The target is 3-oxoacyl-[acyl-carrier-protein] reductase from Pseudomonadota.

Target sequence: MNPQISSWHDKRVWVIGASTGIGAATAQKLLAQGARVALSARRPELLAMVADGHPNALIAVLDIVDHASVSAAHTLIMQQWQGIDLVLIIAGGYHEMRADSFDLSAAYRLIDLNIRGTYNCLDLVLPTLLAQGNGGIGIVASVAGYSGLPKALIYGPTKAALINLCESLYIDLHPRGIGAYLINPGFVETPLTAGNDFPMPAMISANEAAQELLHGLERGQFHIHFPRRFTNILRILRLLPYRLYFWLIHKGTGL

Starting nanobody, numbered sequentially along the chain: QVQLVESVGGLVQPGDSLRLSCAASGPISSNTPLAWFRQVPGKEREFVSHILDEEHIRYADSVEGRFTISRDSAKRTVYLQMNTLAPEDTAAYYCAAIKYEIRNGRVAKRIYSWGQGTLVTVSS

A model of the two together, with the target as the first chain:
């Protein structure tokens, strides 16, 4: 599938969405293993706390919906590193929405963040990786992108778009020796998930999620998903006829 | 001037728990990380834990799982709950305020304020 990574020592890893959650935990684990890590998000004070003065950390502030800020961060990183071994796009948001509370402004903001923001990053990263002829790009989508779920009226479609994008990227990049990684977490414990009022089976910590993410990258997996028992159940649900699918979702979530 | 005042420590037995607090006064923002360090006599101060908010907490390996750091909602008081104390935890405990500076993407960490320290003794 993808090239394996036997050691993170001196690998140049750009973590976009590094200030909280899975992104912060991943950045910290990479730094602890000797990687050179560029940490990107909107708030420099949070990135500084995550990096905690580590000599291998490079703070590159950006807002992914602002292409100019992504371009500036990319320039800073390239000036320091002259190449990138792996880019992880972990940035994204969630906004609970059902049909009876549809909010067009919130929908567009979530599309801008999850989809347009990802493309802003690709515009800078793809030419770099193609010119190098090596490296990789990982994108965090979600199990919510596998099939429609309640309370994910906009979120689900944005994550489904990212899943499809990763498949297309693999097709184009694999013959060039460049890795493409799809990362689909289940429910991860964060302040964001604390506000959910629907069942969140098999929730894991941000540290556990980061460990599973790194493990999948090291093994060269394309589809990195965790926890596997839960995510595999959802993958099987994709194969069902819609009548059975909707009945099972209602029974399992209570709507 | 930011001033940090630790609570009174104590003498406890192995396995006991103790909770320290540190009150910050003066110009301190909610974006200022607060930390605990400790110092065994004759040795350098060592990091114990720091906190900015519930998502930005860090522990030294030697205390992870036994100690818990927290910060009140006004973000002016930091607490250290020390469980399963061992004689190795005997030290002067210091509260600290951290400042991060970023220049050309590089991060420097400095302690810009220290408390006076409070003694915790774990004896058998």
């Amino acid at each position: 599938m993808n090239p394996q990574i036997s050691s993170w020592h001196d690998k140049r890893v750009w973590v976009i969405g590094a200030s909280t959650g899975i992104g912060a935990a991943t950045a910290q684990k990479l730094l602890a293993q000797g990687a050179r890590v560029a940490l990107s998000a909107r708030r420099p004070e949070l990135l500084a706390m995550v990096a905690d003065g580590h000599p291998n950390a490079l703070i590159a502030v950006l807002d992914i919906v602002d292409h100019a800020s992504v371009s500036a961060a990319h320039t800073l990183i390239m000036q320091q590193w002259q190449g990138i071994d792996l880019v992880l796009i972990i940035a994204g948001g969630y906004h609970e929405m059902r049909a009876d509370s549809f909010d067009l402004s919130a929908a567009y903001r979530l599309i801008d963040l999850n989809i347009r923001g990802t493309y802003n990053c690709l515009d800078l990263v793809l030419p770099t990786l193609l010119a190098q002829g090596n490296g990789g790009i990982g994108i965090v989508a979600s199990v919510a992108g596998y099939s429609g779920l309640p309370k994910a009226l906009i979120y689900g479609p944005t994550k489904a778009a990212l899943i499809n994008l990763c498949e297309s990227l693999y097709i184009d990049l694999h013959p060039r020796g460049i890795g493409a990684y799809l990362i689909n977490p289940g429910f991860v414990e964060t302040p964001l998930t604390a506000g959910n009022d629907f069942p969140m089976p098999a929730m894991i910590s941000a540290n556990e999620a980061a460990q599973e993410l790194l493990h999948g990258l090291e093994r060269g997996q394309f589809h990195i998903h965790f926890p596997r028992r839960f995510t595999n159940i959802l993958r099987i649900l994709r194969l069902l006829p819609y009548r059975l699918y909707f009945w099972l979702i209602h029974k399992g979530t209570g709507l | 001037q930011v001033q940090l005042v630790e609570s009174v420590g104590g003498l406890v037995q192995p396995g006991d728990s103790l909770r320290l607090s540190c009150a910050a006064s003066g110009p301190i923002s909610s974006n200022t990380p607060l930390a605990w360090f400790r110092q065994v006599p004759g040795k350098e101060r060592e990091f114990v834990s720091h906190i900015l908010d519930e998502e930005h907490i860090r522990y030294a390996d030697s205390v992870e799982g036994r100690f818990t750091i927290s910060r009140d909602s006004a973000k002016r008081t930091v607490y250290l709950q020390m469980n399963t104390l061992a004689p190795e935890d005997t030290a002067a405990y210091y509260c600290a305020a951290i400042k991060y500076e970023i220049r050309n993407g590089r991060v420097a960490k400095r302690i810009y304020s220290w408390g006076q320290g409070t003694l915790v003794t774990v004896s058998s």

All structures and binding outcomes described here were computed, and none was measured in an experiment.

## Design 1: I51V and R58K

With I51V and R58K in the nanobody's CDR2, predicted binding was essentially unchanged. Like isoleucine, valine only grazed target M49, and lysine kept the salt bridge that arginine had made with target D52. Both conservative substitutions preserved the existing chemistry, and the starting sequence remained the best design so far.

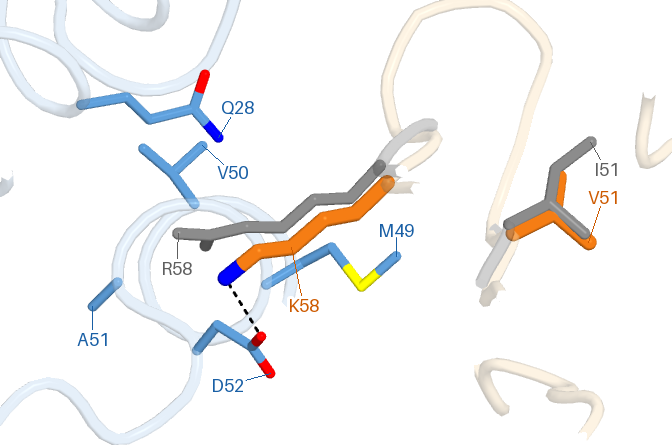
R58K and I51V near target M49 and D52, with old side chains in gray, new ones in orange and target residues in blue. Only one of the repeated predictions is pictured each time, with dashes for its possible hydrogen bonds; the text goes by what most predictions agree on, which may be fewer bonds.

## Design 2: G105V

G105V, in CDR3, left the nanobody about as likely to bind, by the model. Valine kept glycine's backbone hydrogen bond to target I59 and added packing against target L58, L76 and Q80. Elsewhere, binder E64 gained a hydrogen bond to target N207, while binder H56 lost one to the backbone of target S19. Gains and losses may have cancelled, and the substitution was not kept.

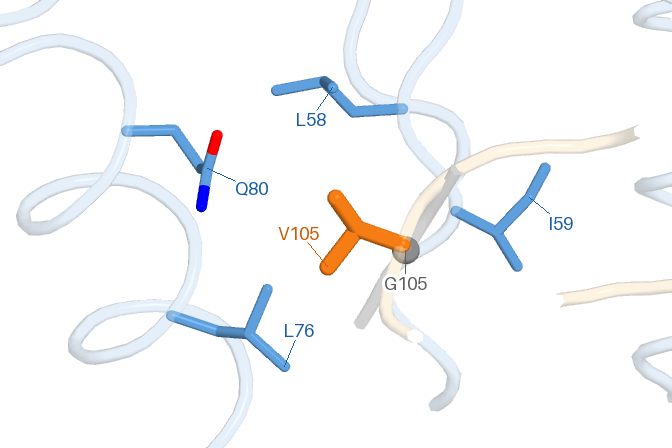
G105V beside target L58, I59, L76 and Q80.

## Design 3: P33N and V107P

Pairing P33N in CDR1 with V107P in CDR3 made predicted binding much weaker. Proline 33 had packed against target M49, which the polar asparagine hardly reached. Valine 107 had covered target A48, G53 and I59, but proline retained only I59. Binder L52 and Y100 also let go of M49, so the loss of nonpolar cover around that methionine was a plausible cause. The pair was discarded.

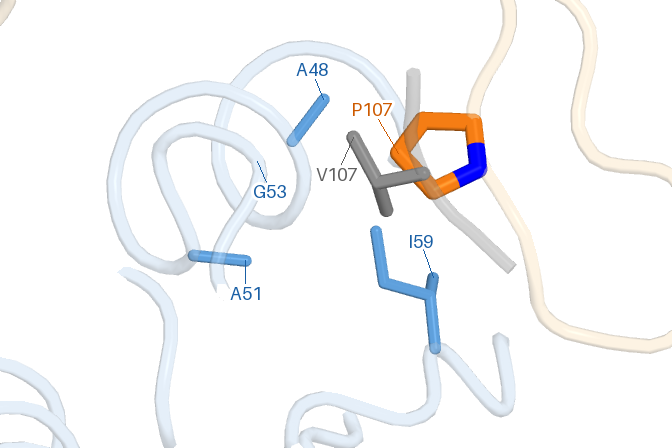
V107P with target A48, A51, G53 and I59.

## Design 4: P33V, N104R and V107A

The combination of P33V, N104R and V107A was expected to reduce affinity. Valine 33 still rested on target M49, and position 104 in CDR3 stayed at the fringe of the interface. The shorter alanine at 107 kept target A48 but lost G53 and I59, and binder Y100 came away from target D52. Thinner CDR3 packing probably mattered, though no single substitution could be blamed, and none was retained.

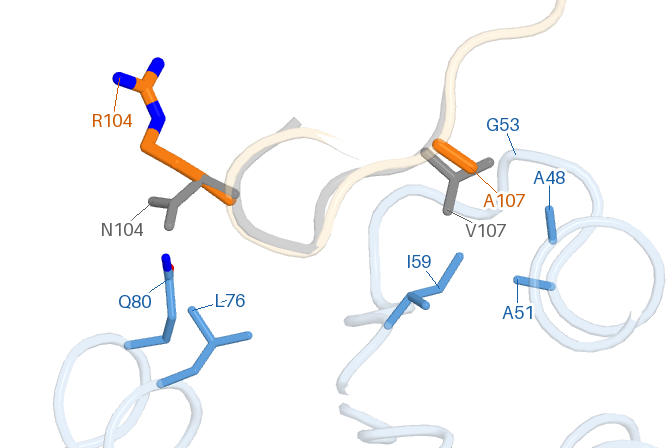
V107A and N104R with target A48, G53, I59, L76 and Q80.

## Design 5: Y100R

With Y100R alone, the nanobody was predicted to bind more weakly. This CDR3 tyrosine had lain across target A48, M49 and D52 and hydrogen-bonded to D52. Arginine engaged target E45 instead, forming a salt bridge, while binder I102 and V107 lost their hold on A48. The new charge pair apparently could not replace a ring that combined broad packing with a polar tip, so tyrosine stayed.

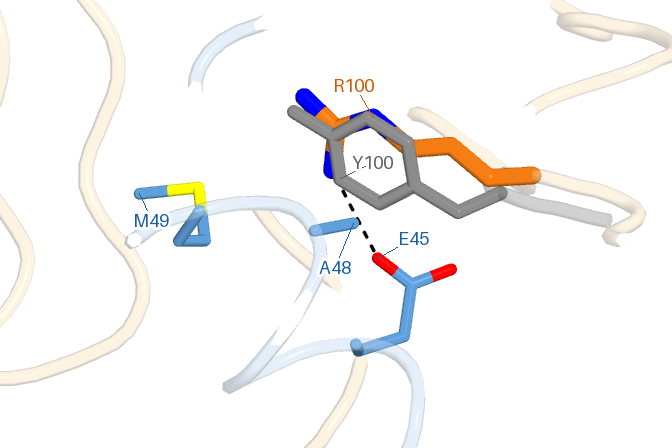
Y100R near target E45, A48 and M49, with the old binder laid onto the new pose.

## Design 6: P33A, R58L and Y100V

P33A, R58L and Y100V together made the nanobody far less likely to bind, by the model. The pose shifted, with alanine 33 moving from target M49 to E45 and valine 100 settling on target P44 and E45. Leucine 58 reached M49 but could not form arginine's salt bridge. Removing the polar links from both 58 and 100 to target D52 may have let the binder slide. The starting sequence was still the best design so far.

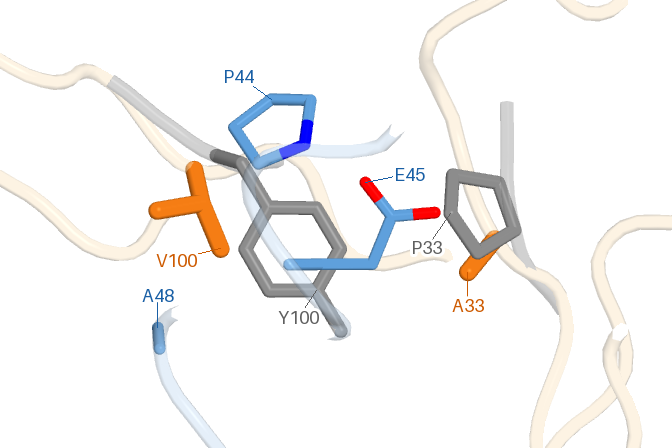
Y100V and P33A near target P44, E45 and A48, with the old binder laid onto the new pose.

## Design 7: P33L, L52K and Y100W

Predicted binding was greatly reduced by P33L, L52K and Y100W, and the model found no reliable placement for the nanobody. All three original residues had packed on target M49. Adding bulk at 33 and 100 and a charge at 52 in CDR2 may have crowded that nonpolar site, but without a trustworthy structure this remained a guess. The set was dropped.

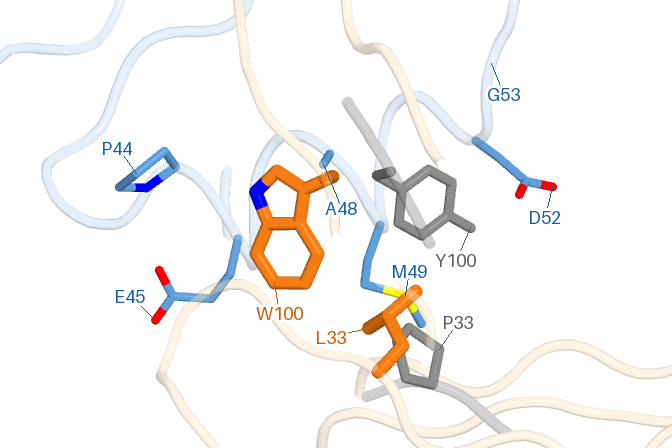
Y100W and P33L with target E45, A48, M49 and D52.

## Design 8: G105Y

G105Y was expected to enhance affinity. The backbone hydrogen bond to target I59 survived, and the ring packed on target L76, which glycine had no side chain to reach. Binder H56 also gained packing on target T20, V107 on target A51, and E64 a hydrogen bond to target N207. Valine at 105 had also reached L76 without benefit, so that contact alone did not explain the gain. This became the best design so far.

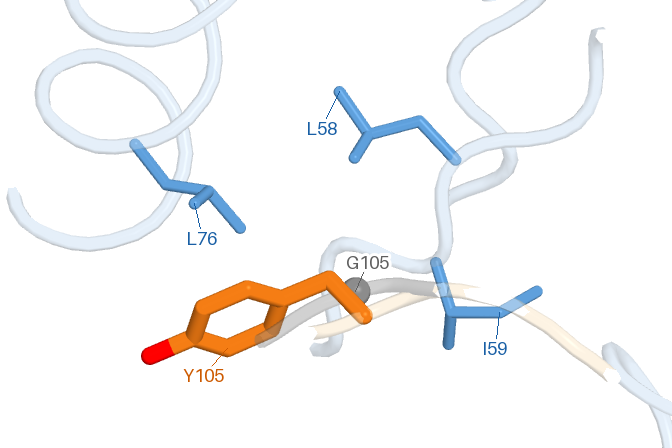
G105Y beside target L58, I59 and L76.

## Design 9: I102V, V107S and Y112L

Adding I102V, V107S and Y112L, all in CDR3, made predicted binding stronger. Valine 102 gave up target A48 but kept P44 and I59. Serine 107 still packed on target A48 and A51, and traded valine's packing on G53 and I59 for hydrogen bonds to the backbone of A48 and G53. Position 112 made no lasting contact either way. A small hydroxyl suits exposed backbone where a helix gives way to a loop, although serine's share of the gain was not isolated. All three were carried forward.

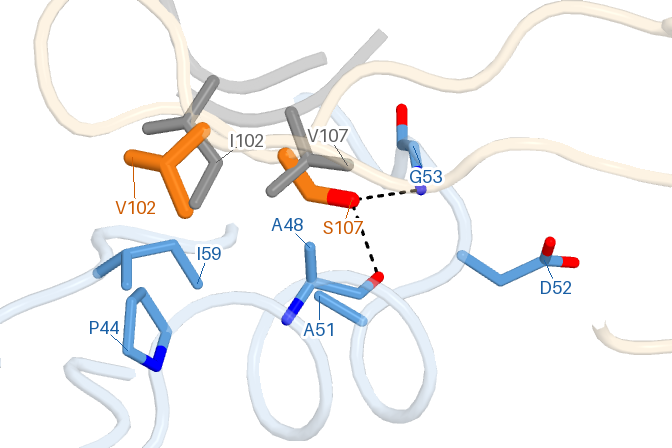
V107S and I102V with target P44, A48, A51, G53 and I59.

## Design 10: Y105F

After Y105F, the nanobody was predicted to bind far more weakly than the best design so far. Tyrosine had packed on target L76 and bonded through its backbone to target I59, whereas phenylalanine gave no dependable complex. Only a hydroxyl had been removed, and it had no identified hydrogen-bond partner, so the contacts did not explain the drop. Tyrosine was retained.

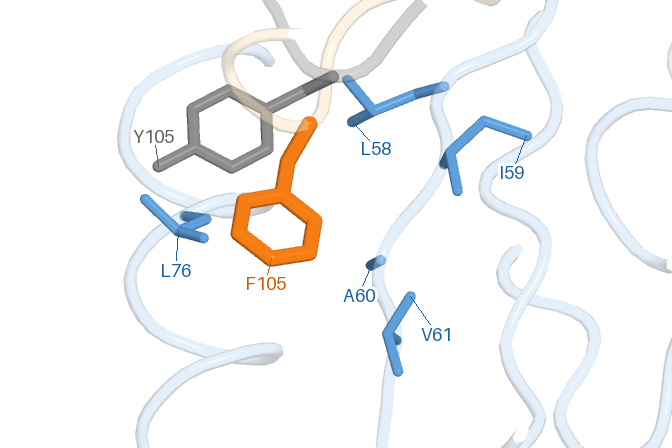
Y105F with target L58, I59, V61 and L76.

## Design 11: N31S and P33V

Predicted binding improved with N31S and P33V in CDR1. Asparagine 31 had hydrogen-bonded to target R43 in the starting design but no longer made a stable contact, and neither did serine. Valine 33 packed on target M49 as proline had. The contacts offered no clear reason for the gain, though replacing proline may have let the loop settle differently. Both substitutions joined the best design so far.

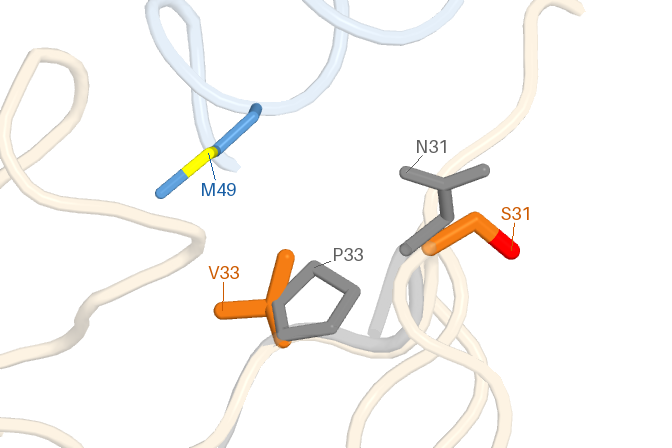
P33V and N31S near target M49.

## Design 12: R58G

R58G was expected to reduce affinity sharply. Arginine had packed on target Q28 and D52 and formed a salt bridge with D52, and glycine offered none of this. The pose shifted, and binder L52 and H56 both lost target M49. Since lysine had been tolerated alongside I51V, a long, positively charged side chain here seemed to hold CDR2 in place. Arginine stayed.

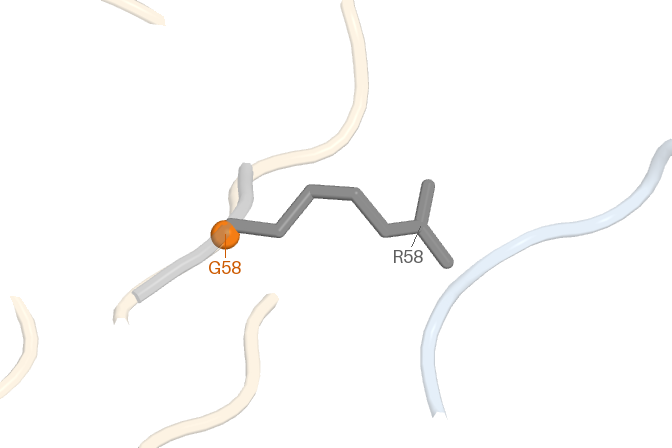
R58G, with the old binder laid onto the new pose and no target residue close enough to be drawn.

## Design 13: V33P, V102I and Y105G

Restoring three starting residues through V33P, V102I and Y105G made predicted binding much weaker. Proline 33 still touched target M49, and isoleucine 102 regained target A48. Glycine 105 kept the backbone bond to target I59 but lost L76. That fitted the earlier benefit of tyrosine, although the three effects could not be separated. The reversions were not kept.

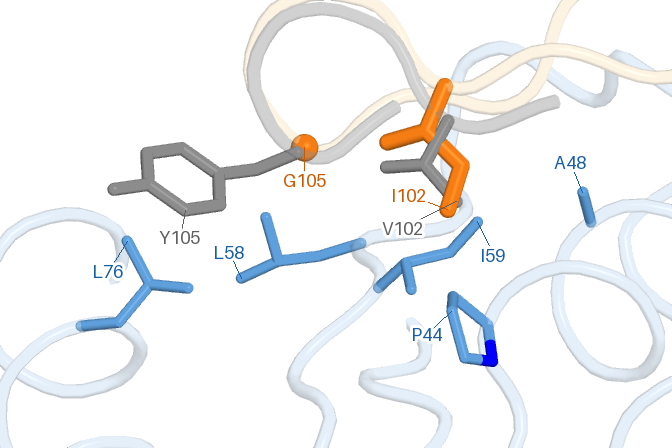
V102I and Y105G with target P44, A48, I59 and L76.

## Design 14: Y100W and E101I

With Y100W and E101I in CDR3, the nanobody was less likely to bind, by the model. Tryptophan covered target A48, M49 and D52 as tyrosine had, but lacked its hydrogen bond to D52, and binder K109 lost its salt bridge to the same aspartate. Position 101 only brushed A48 before and after. Poorer polar pairing with D52 was a likely cause, and both substitutions were set aside.

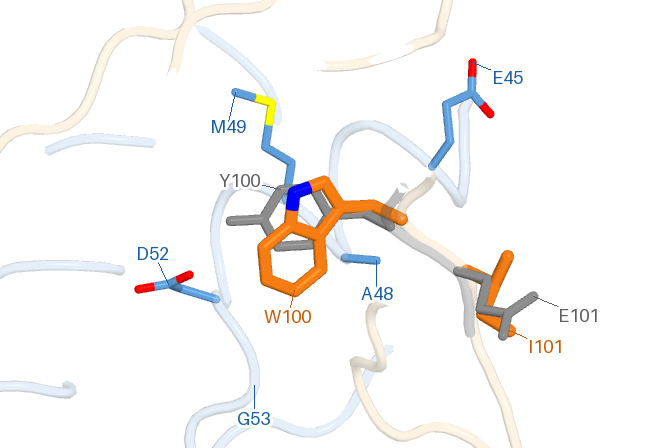
Y100W and E101I with target A48, M49 and D52.

## Design 15: E55H, V102F and S107D

E55H in CDR2, together with V102F and S107D, greatly reduced predicted binding and left the placement uncertain. Glutamate 55 had packed on target P191, valine 102 on target P44 and I59, and serine 107 had bonded to the backbone of target A48 and G53. Phenylalanine may have been too large, and aspartate would pair poorly with backbone carbonyls or the nearby target D52, but neither idea was tested alone. None was adopted.

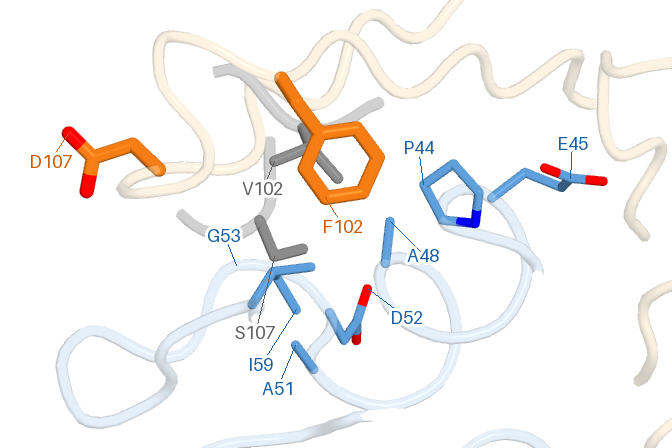
V102F and S107D with target P44, A48, D52, G53 and I59.

## Design 16: V33R

The nanobody carrying V33R was predicted to bind much more weakly. Arginine still packed on target M49, and the only contact lost was between binder R58 and target Q28, which seemed too little to account for the result. Placing a long, charged side chain in the nonpolar cluster around M49 may have been costly in itself. Valine was kept.

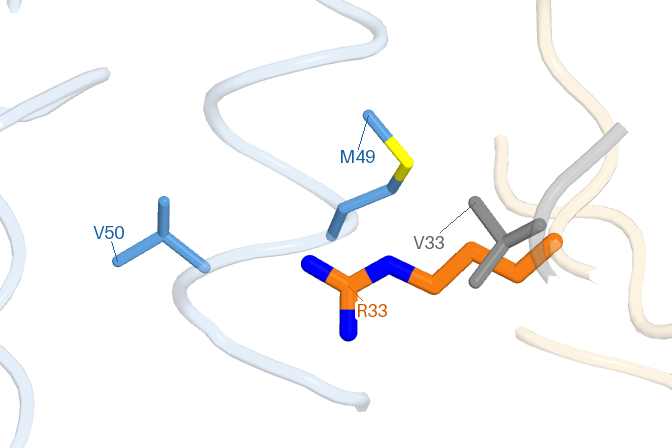
V33R beside target M49 and V50.

## Design 17: S107T

Predicted binding was weaker with S107T. Threonine kept the hydrogen bond to the backbone of target A48 and the packing on A48 and A51, but merely packed on target G53 instead of bonding to it. Its extra methyl group may have kept the hydroxyl from reaching both partners, so serine remained.

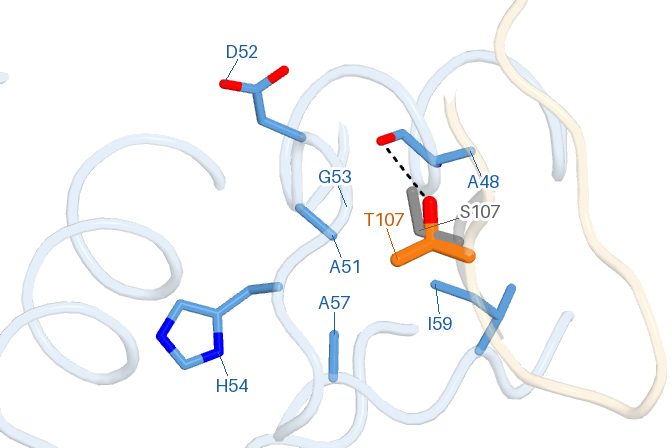
S107T with target A48, A51 and G53.

## What the predictions favor

Design 11 was the best overall, with a confidently modelled interface and far stronger predicted binding than the start. It carried N31S, P33V, I102V, G105Y, V107S and Y112L.

Final sequence: QVQLVESVGGLVQPGDSLRLSCAASGPISSSTVLAWFRQVPGKEREFVSHILDEEHIRYADSVEGRFTISRDSAKRTVYLQMNTLAPEDTAAYYCAAIKYEVRNYRSAKRILSWGQGTLVTVSS

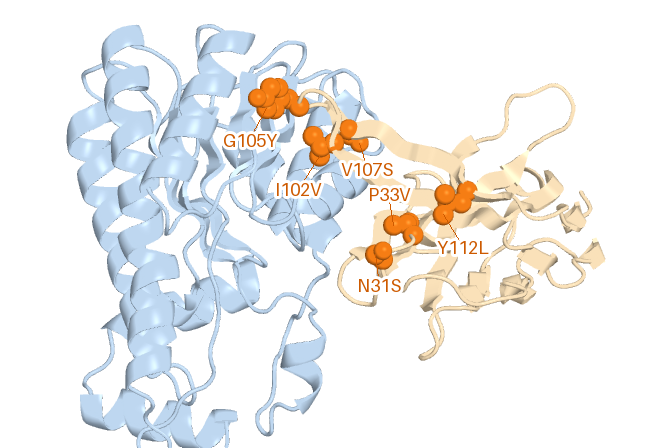
The whole final complex, with the target in pale blue, the binder in pale orange and side chains that differ from the start as orange spheres.

The predictions favored a binder that enclosed target M49 with uncharged side chains: compact V33, along with H50, L52, H56 and Y100. Next to that cluster, target D52 was best served by salt bridges from positive residues at binder 58 and 109 and by the hydroxyl of Y100. Further along CDR3, the favored arrangement had valine at 102 against target P44 and I59, serine at 107 bonding to the backbone of target A48 and G53, and tyrosine at 105 lying on target L76 while its backbone paired with I59. Binder E55 and framework E64 added peripheral contacts with target P191 and N207.

The clearest things to avoid, each tested alone, were arginine at binder 33 or 100, removal of the side chain at 58, phenylalanine at 105 and threonine at 107. Even close chemical relatives reduced predicted binding at those last two positions, and new contacts did not help when they came at the expense of those around target A48, M49 and D52.